Client: The target is a helix-turn-helix transcriptional regulator from Nocardiaceae.

Target sequence: MTQDEPKMGHGLGAEMPQSGVRGFSPQALDDAMRRKGAGRDDLADAIGVSRQSVGSWVAGRSVPTPALLVSAARWLDLSPADLAPVPADRLRIADLRVRAGLTQREAAEALDVGSTTITEVERGRRQFKSELGERMAEIYGVDYSIIDAAWKRTVAARQARLDSL

Starting minibinder: FEERLEEAKRLIEEFQARLARTPLNSGKRRRMEGYSRILVFSLRRAREEGSEKKLESVFRFIARYREALAQ

Here is the predicted structure of the unmutated complex.
């Protein structure tokens, strides 16, 4: 059910699962690799993917998963936001976690919830009480109003997807 | 319990002080600052709830994040 598998529908009969990181910039990745003097093989070996996967990301043919984006950013001594610059007025819940430099596992552990809870909240499939929202705000380093706005965008994005089916 | 809370607080302050004086690139600094927020939040929750289990989690996070900072 996770975004790390080519699965078919994680709930409703959605056309295509959303698996890549919003705002991923192939140019930012390519620039970062050039600055480090790293080839595609070097990054691929470092984070455990094929050279073809890295090549596809650099060429813009595919988008890394959030976990792979975090791994790549950490190896390149960057933040995930450097590789996926989402404008502030378009941030969703998942983007806030990524900008805080946290994997879903790290966030779930810190928030004392299951990983499925984080995944479902980020997909707009699970509501949460304001208490969890306040914890997210503190851990992600933003005001609660930012969490609230990002949640509304997350829900709106899911509703728009459902309406297009 | 109170003695362990104070020990955890001291260790978190040491982590924060080390972070403040350690030269880091912006990506690693952002990540370590995220870890610092997690430590402060988790200790406060353990104290508020009187939870030994949550305090043990705080010590696990401290150890993990100190190792990450040192790399």
């Amino acid at each position: 059910m996770t975004q790390d598998e080519p699965k078919m529908g994680h709930g409703l009969g959605a056309e295509m699962p959303q698996s890549g990181v919003r705002g991923f910039s192939p140019q930012a990745l390519d620039d970062a690799m050039r600055r480090k003097g790293a080839g595609r093989d070097d990054l691929a070996d470092a984070i455990g993917v094929s050279r073809q996967s890295v090549g596809s990301w650099v060429a813009g043919r595919s988008v890394p998963t959030p976990a792979l984006l975090v791994s790549a950013a950490r190896w390149l001594d960057l933040s995930p936001a450097d590789l996926a610059p989402v404008p502030a007025d378009r941030l969703r819940i998942a983007d806030l976690r990524v900008r805080a430099g946290l994997t879903q596992r790290e966030a779930a552990e810190a928030l004392d919830v299951g990983s499925t809870t984080i995944t479902e909240v980020e997909r707009g499939r699970r509501q949460f009480k304001s208490e969890l929202g306040e914890r997210m705000a503190e851990i992600y380093g933003v005001d609660y109003s930012i969490i609230d706005a990002a949640w509304k965008r997350t829900v709106a994005a899911r509703q728009a997807r459902l309406d297009s089916l | 319990f109170e003695e362990r809370l104070e020990e955890a607080k001291r260790l978190i302050e040491e982590f924060q002080a080390r972070l403040a004086r350690t030269p880091l690139n912006s990506g690693k600094r952002r990540r370590m600052e995220g870890y610092s927020r997690i430590l402060v939040f988790s200790l406060r929750r353990a104290r508020e709830e009187g939870s030994e289990k949550k305090l043990e989690s705080v010590f696990r996070f401290i150890a993990r994040y100190r190792e990450a900072l040192a790399q």

Consultant: Every structure and binding outcome here comes from computation, not experiment.

Client: How does F41L, in the binder's helix 2, compare with the start?

Consultant: Predicted binding is weaker. Leucine stays hydrophobic but gives up the aromatic ring, which may matter. Neither design has a reliable placement on the target, so no lost contact can be named. The start remains the reference, our best design so far.

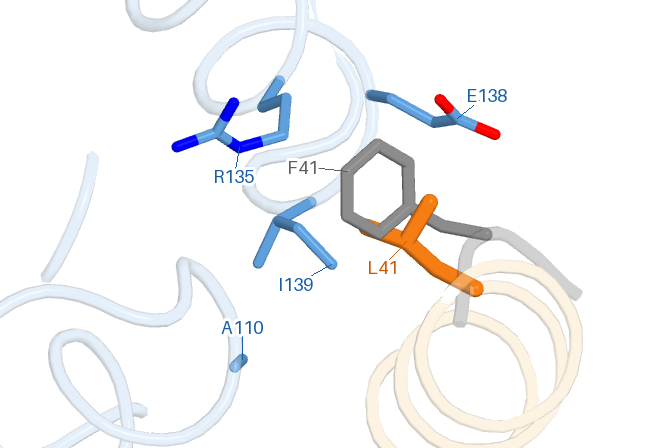
F41L near target A110, R135, E138 and I139, with the old side chain gray, the new one orange and target residues blue. These views use one predicted model apiece and draw its polar contacts as dashes; some don't hold up in repeat predictions, and the text doesn't count them.

Client: What about R30D/Y35I, both in helix 2?

Consultant: This mutant comes out behind in the prediction. One mutation reverses a charge and the other replaces a ring with a branched side chain. With the docking still uncertain, contacts cannot explain the result.

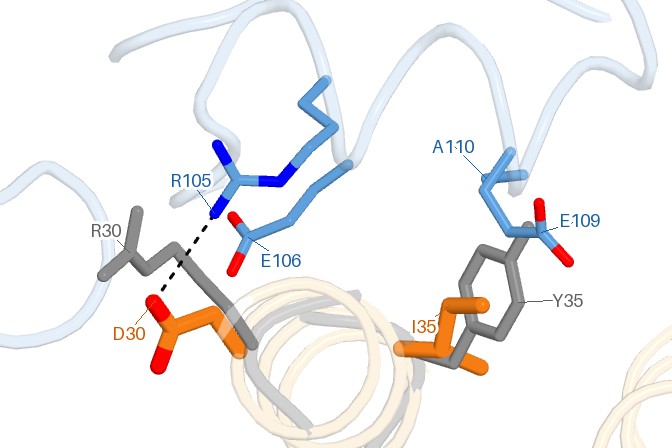
R30D/Y35I near target R105, E106, E109 and A110, with the old binder overlaid on the new pose.

Client: And F41L/R64I?

Consultant: The modelled interaction gets weaker. Removing a positive charge from helix 3 does not rescue F41L, and the binder's position stays unresolved.

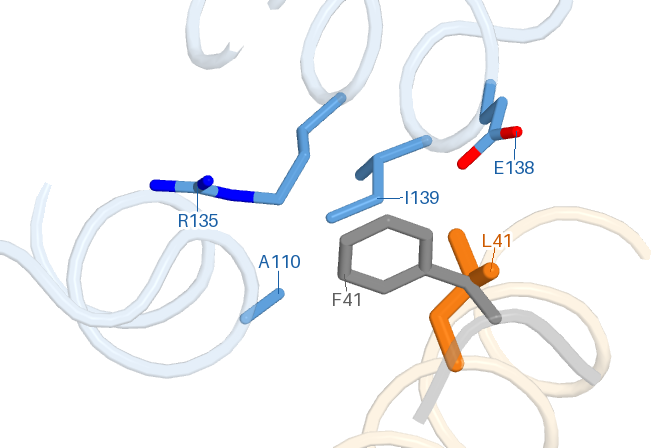
F41L beside target A110, R135, E138 and I139.

Client: What does S26K/F41W do?

Consultant: It is predicted to destabilize the complex. The loop gains a positive charge and helix 2 a larger ring, but no dependable binding mode emerges, and their effects cannot be separated.

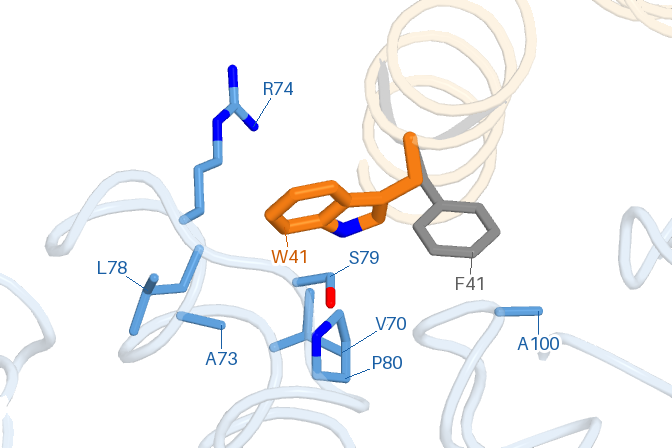
F41W near target R74, L78, P80 and A100, with the old binder overlaid on the new pose.

Client: How about R37Y alone?

Consultant: Predicted binding is weaker. A flexible, charged side chain on helix 2 becomes a neutral aromatic one. Arginine's reach or charge may be useful, though the geometry is too uncertain to say.

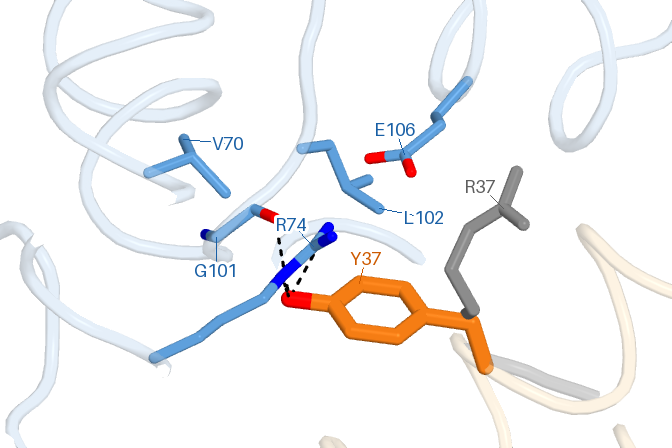
R37Y near target R74, L102 and E106, with the old binder overlaid on the new pose.

Client: And R30G/R45V?

Consultant: The pair comes out behind in the prediction. Helix 2 trades two arginines for residues less suited to a helix, which might loosen it. There are no trustworthy contacts to interpret.

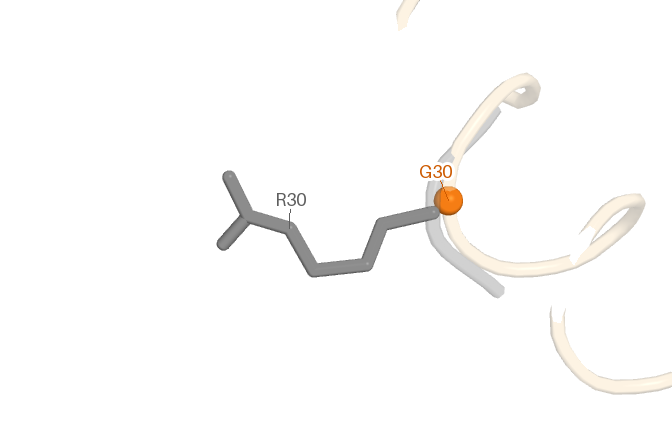
R30G, with the old binder overlaid on the new pose and no target residue close enough to draw.

Client: What happens with F41Q/R44K?

Consultant: The modelled interaction gets weaker. On helix 2, a hydrophobic ring becomes a polar amide, while lysine preserves its neighbor's charge. The placement is again too doubtful to supply a reason.

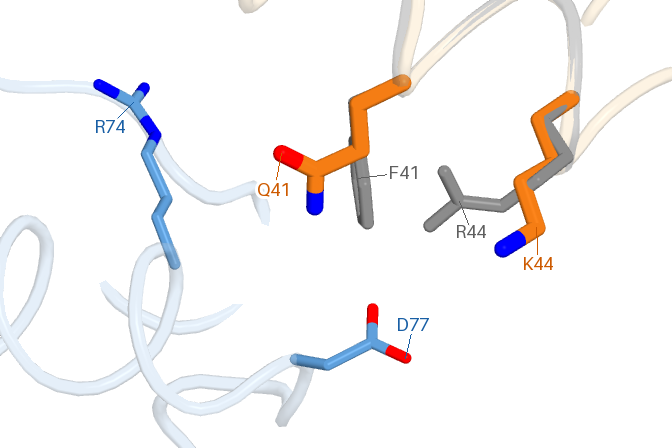
F41Q/R44K near target R74 and D77, with the old binder overlaid on the new pose.

Client: How does Y35F/S57K fare?

Consultant: Predicted binding is stronger, and this mutant becomes the reference. The binder now takes up a well-defined position. F35 on helix 2, lacking tyrosine's hydroxyl, rests against target L102 and E106. K57 on helix 3 forms a salt bridge with target D112 and a hydrogen bond to the backbone of target E109. A long, positive side chain plausibly suits that acidic patch better than serine, but neither mutation can take the credit alone.

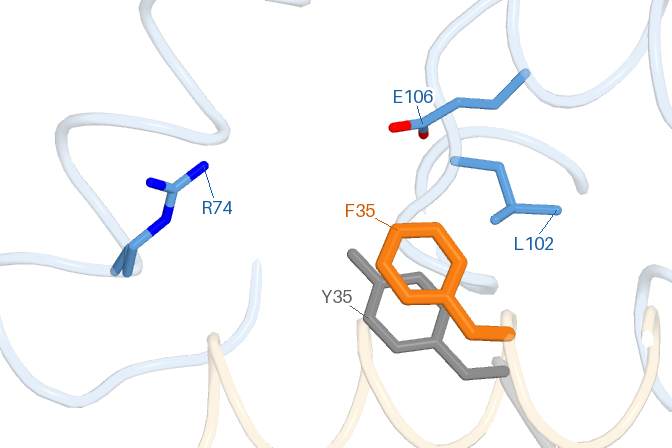
Y35F beside target R74, L102 and E106.

Client: From there, what about R45P/R64P?

Consultant: Predicted binding is far weaker. In the reference, binder R45 forms a salt bridge with target E131, and binder R64 with target E109. Proline can supply neither and probably distorts helices 2 and 3, since it lacks the backbone NH a helix needs. The mutant no longer docks convincingly.

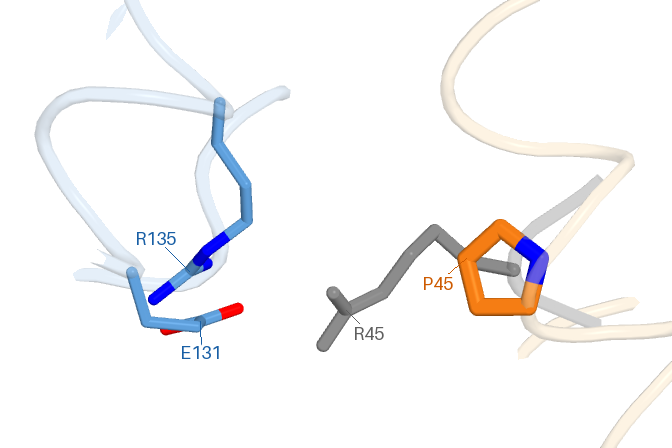
R45P near target E131 and R135, with the mutant overlaid on the earlier pose.

Client: And R31P?

Consultant: It is predicted to destabilize the complex. Binder R31, early in helix 2, sits near the like charge of target R74, but it also pairs with target E106 and hydrogen-bonds to the backbone of target G101. With proline the pose becomes uncertain, perhaps through losing those bonds or straining the helix.

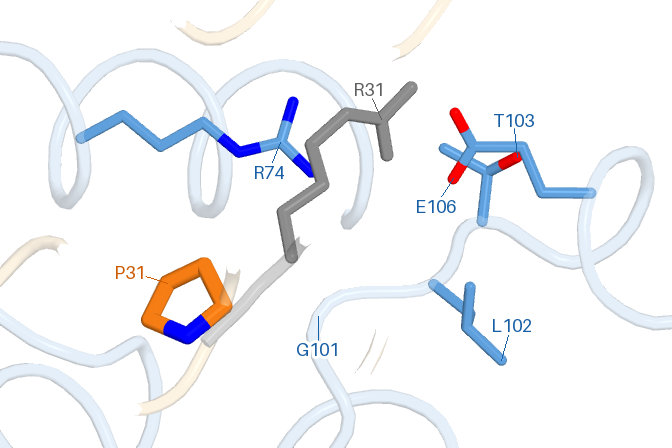
R31P beside target R74, G101, L102 and E106.

Client: What does N25F do in the binder's loop?

Consultant: The modelled interaction gets much weaker. N25 hydrogen-bonds to the backbone of target R74 and lies against target D77. Phenylalanine's side chain cannot make that bond and may be too bulky there. The mutant has no settled placement.

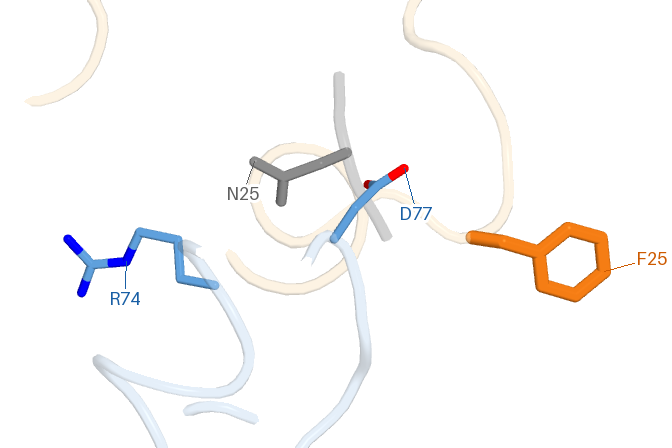
N25F near target R74 and D77, with the mutant overlaid on the earlier pose.

Client: How about G34Y/K57H?

Consultant: It comes out far behind in the prediction, with no reliable docking. G34 on helix 2 just grazes target A100 and L102, so tyrosine may not fit. Histidine, shorter than lysine and mostly neutral, is also unlikely to keep the salt bridge to target D112. Either mutation could be responsible.

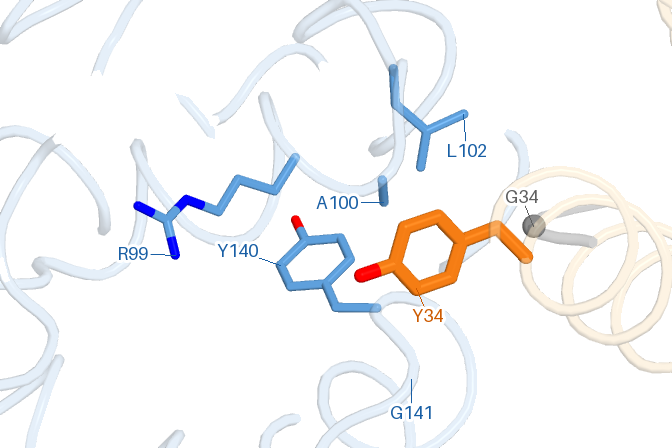
G34Y beside target R99, A100, L102 and Y140.

Client: And R45M?

Consultant: Predicted binding is much stronger, making this the reference. Binder R45 pairs with target E131 but also lies close to the positive target R135. Methionine gives up the salt bridge and only brushes R135, so the gain probably reflects relief of repulsion more than new packing. Valine and proline also remove the charge, but they suit helices less well, and each comes with a second mutation.

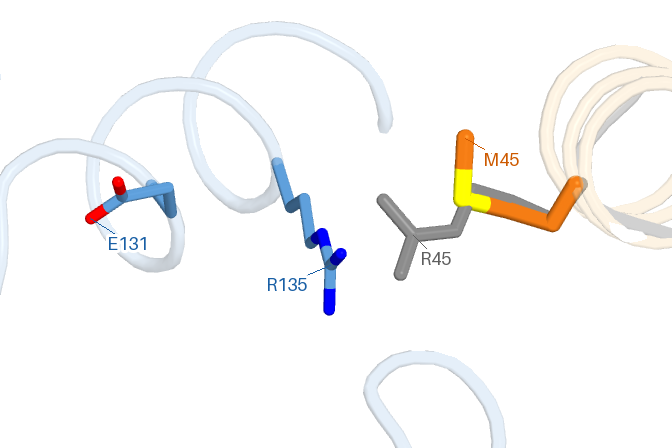
R45M beside target E131 and R135.

Client: What happens with N25G/R30Y?

Consultant: The pair is predicted to stabilize the complex and is carried into the reference. Before, binder R30 hydrogen-bonds to target S79, pairs with D82 and leans on R99 and G101. Y30 instead lies against target S79, P80 and R99, hydrogen-bonding to the R99 backbone.

In the loop, G25 gives up asparagine's contact with target D77, while the backbones of binder G27 and K28 gain hydrogen bonds to that residue. Glycine may allow a fit that phenylalanine cannot, though the two mutations are not tested separately. There are costs too: binder R31 loses its bonds to target G101 and E106, and binder F35 leaves target L102.

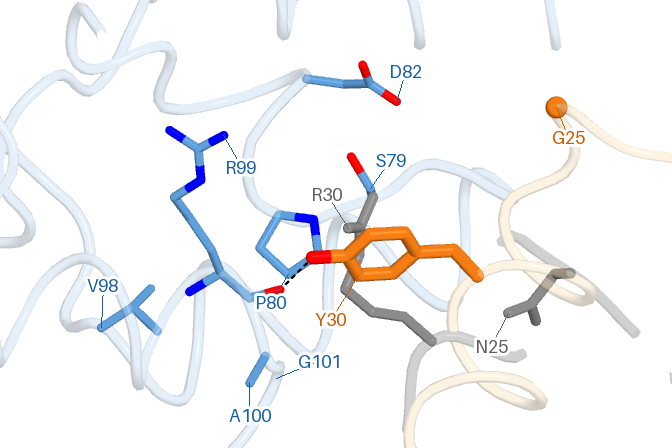
N25G/R30Y with target S79, P80, D82, R99 and G101.

Client: How does F41R/K54T compare?

Consultant: The modelled interaction gets far weaker. Binder F41 nestles against target R135, E138 and I139. Arginine keeps those neighbors and adds a salt bridge to E138, but brings positive charge close to R135. On helix 3, T54 loses lysine's salt bridge with target D112, and binder K57 stops packing against target E109. Repulsion and these losses may together outweigh the gains, which include hydrogen bonds from binder Y30 to the backbones of target V98 and G101.

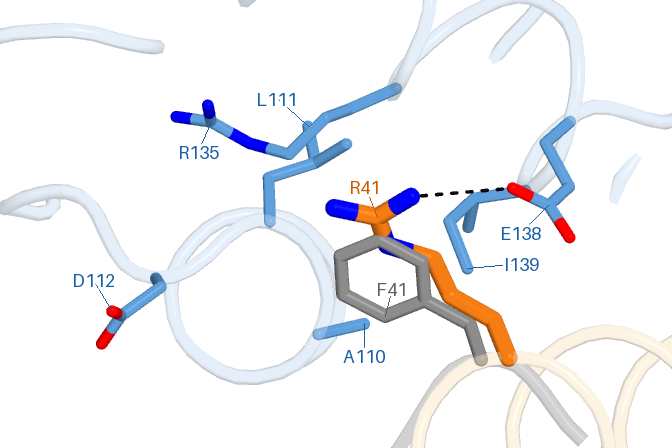
F41R beside target R135, E138 and I139.

Client: And S26E/I38L?

Consultant: Predicted binding is much weaker, and the pose becomes unreliable. S26 in the loop makes only glancing contact with target D77, which could repel a glutamate. I38 on helix 2 fits against target A110 and I139, where leucine's different branching may sit poorly. Neither cause is isolated.

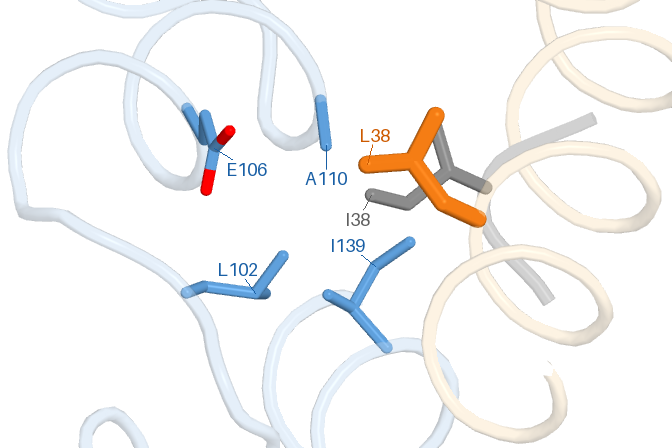
I38L beside target L102, E106, A110 and I139.

Client: Which design is best overall?

Consultant: The one carrying N25G/R30Y/Y35F/R45M/S57K. It comes out far ahead of the start in the prediction, with a confidently modelled interface.

Its sequence: FEERLEEAKRLIEEFQARLARTPLGSGKRYRMEGFSRILVFSLRMAREEGSEKKLEKVFRFIARYREALAQ

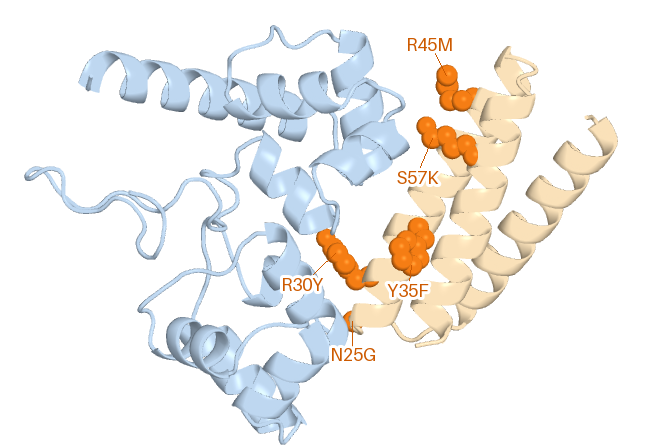
The whole final complex, with the target pale blue, the binder pale orange and side chains that differ from the start as orange spheres.

Client: So what does this target want from a binder?

Consultant: The predictions favor a helix 2 with hydrophobic I38 and aromatic F41 around target I139, and Y30 against target S79, P80 and R99. Alongside them, binder R37 hydrogen-bonds to the backbone of target I139, and binder R44 pairs with target E138. On helix 3 they favor long, positive side chains, K54 and K57 for target D112 and R64 for target E109, against which binder F61 also rests. The binder's backbone at 27 and 28 holds target D77. G25 and F35 belong to favored pairs, though their own contributions are unknown.

Near target R135, the predictions prefer neutral side chains, most clearly methionine at binder position 45. They argue against helical prolines and a bulky ring at 25 and, less certainly because the mutations come in pairs, against bulk at 34, negative charge at 26 and leucine at 38.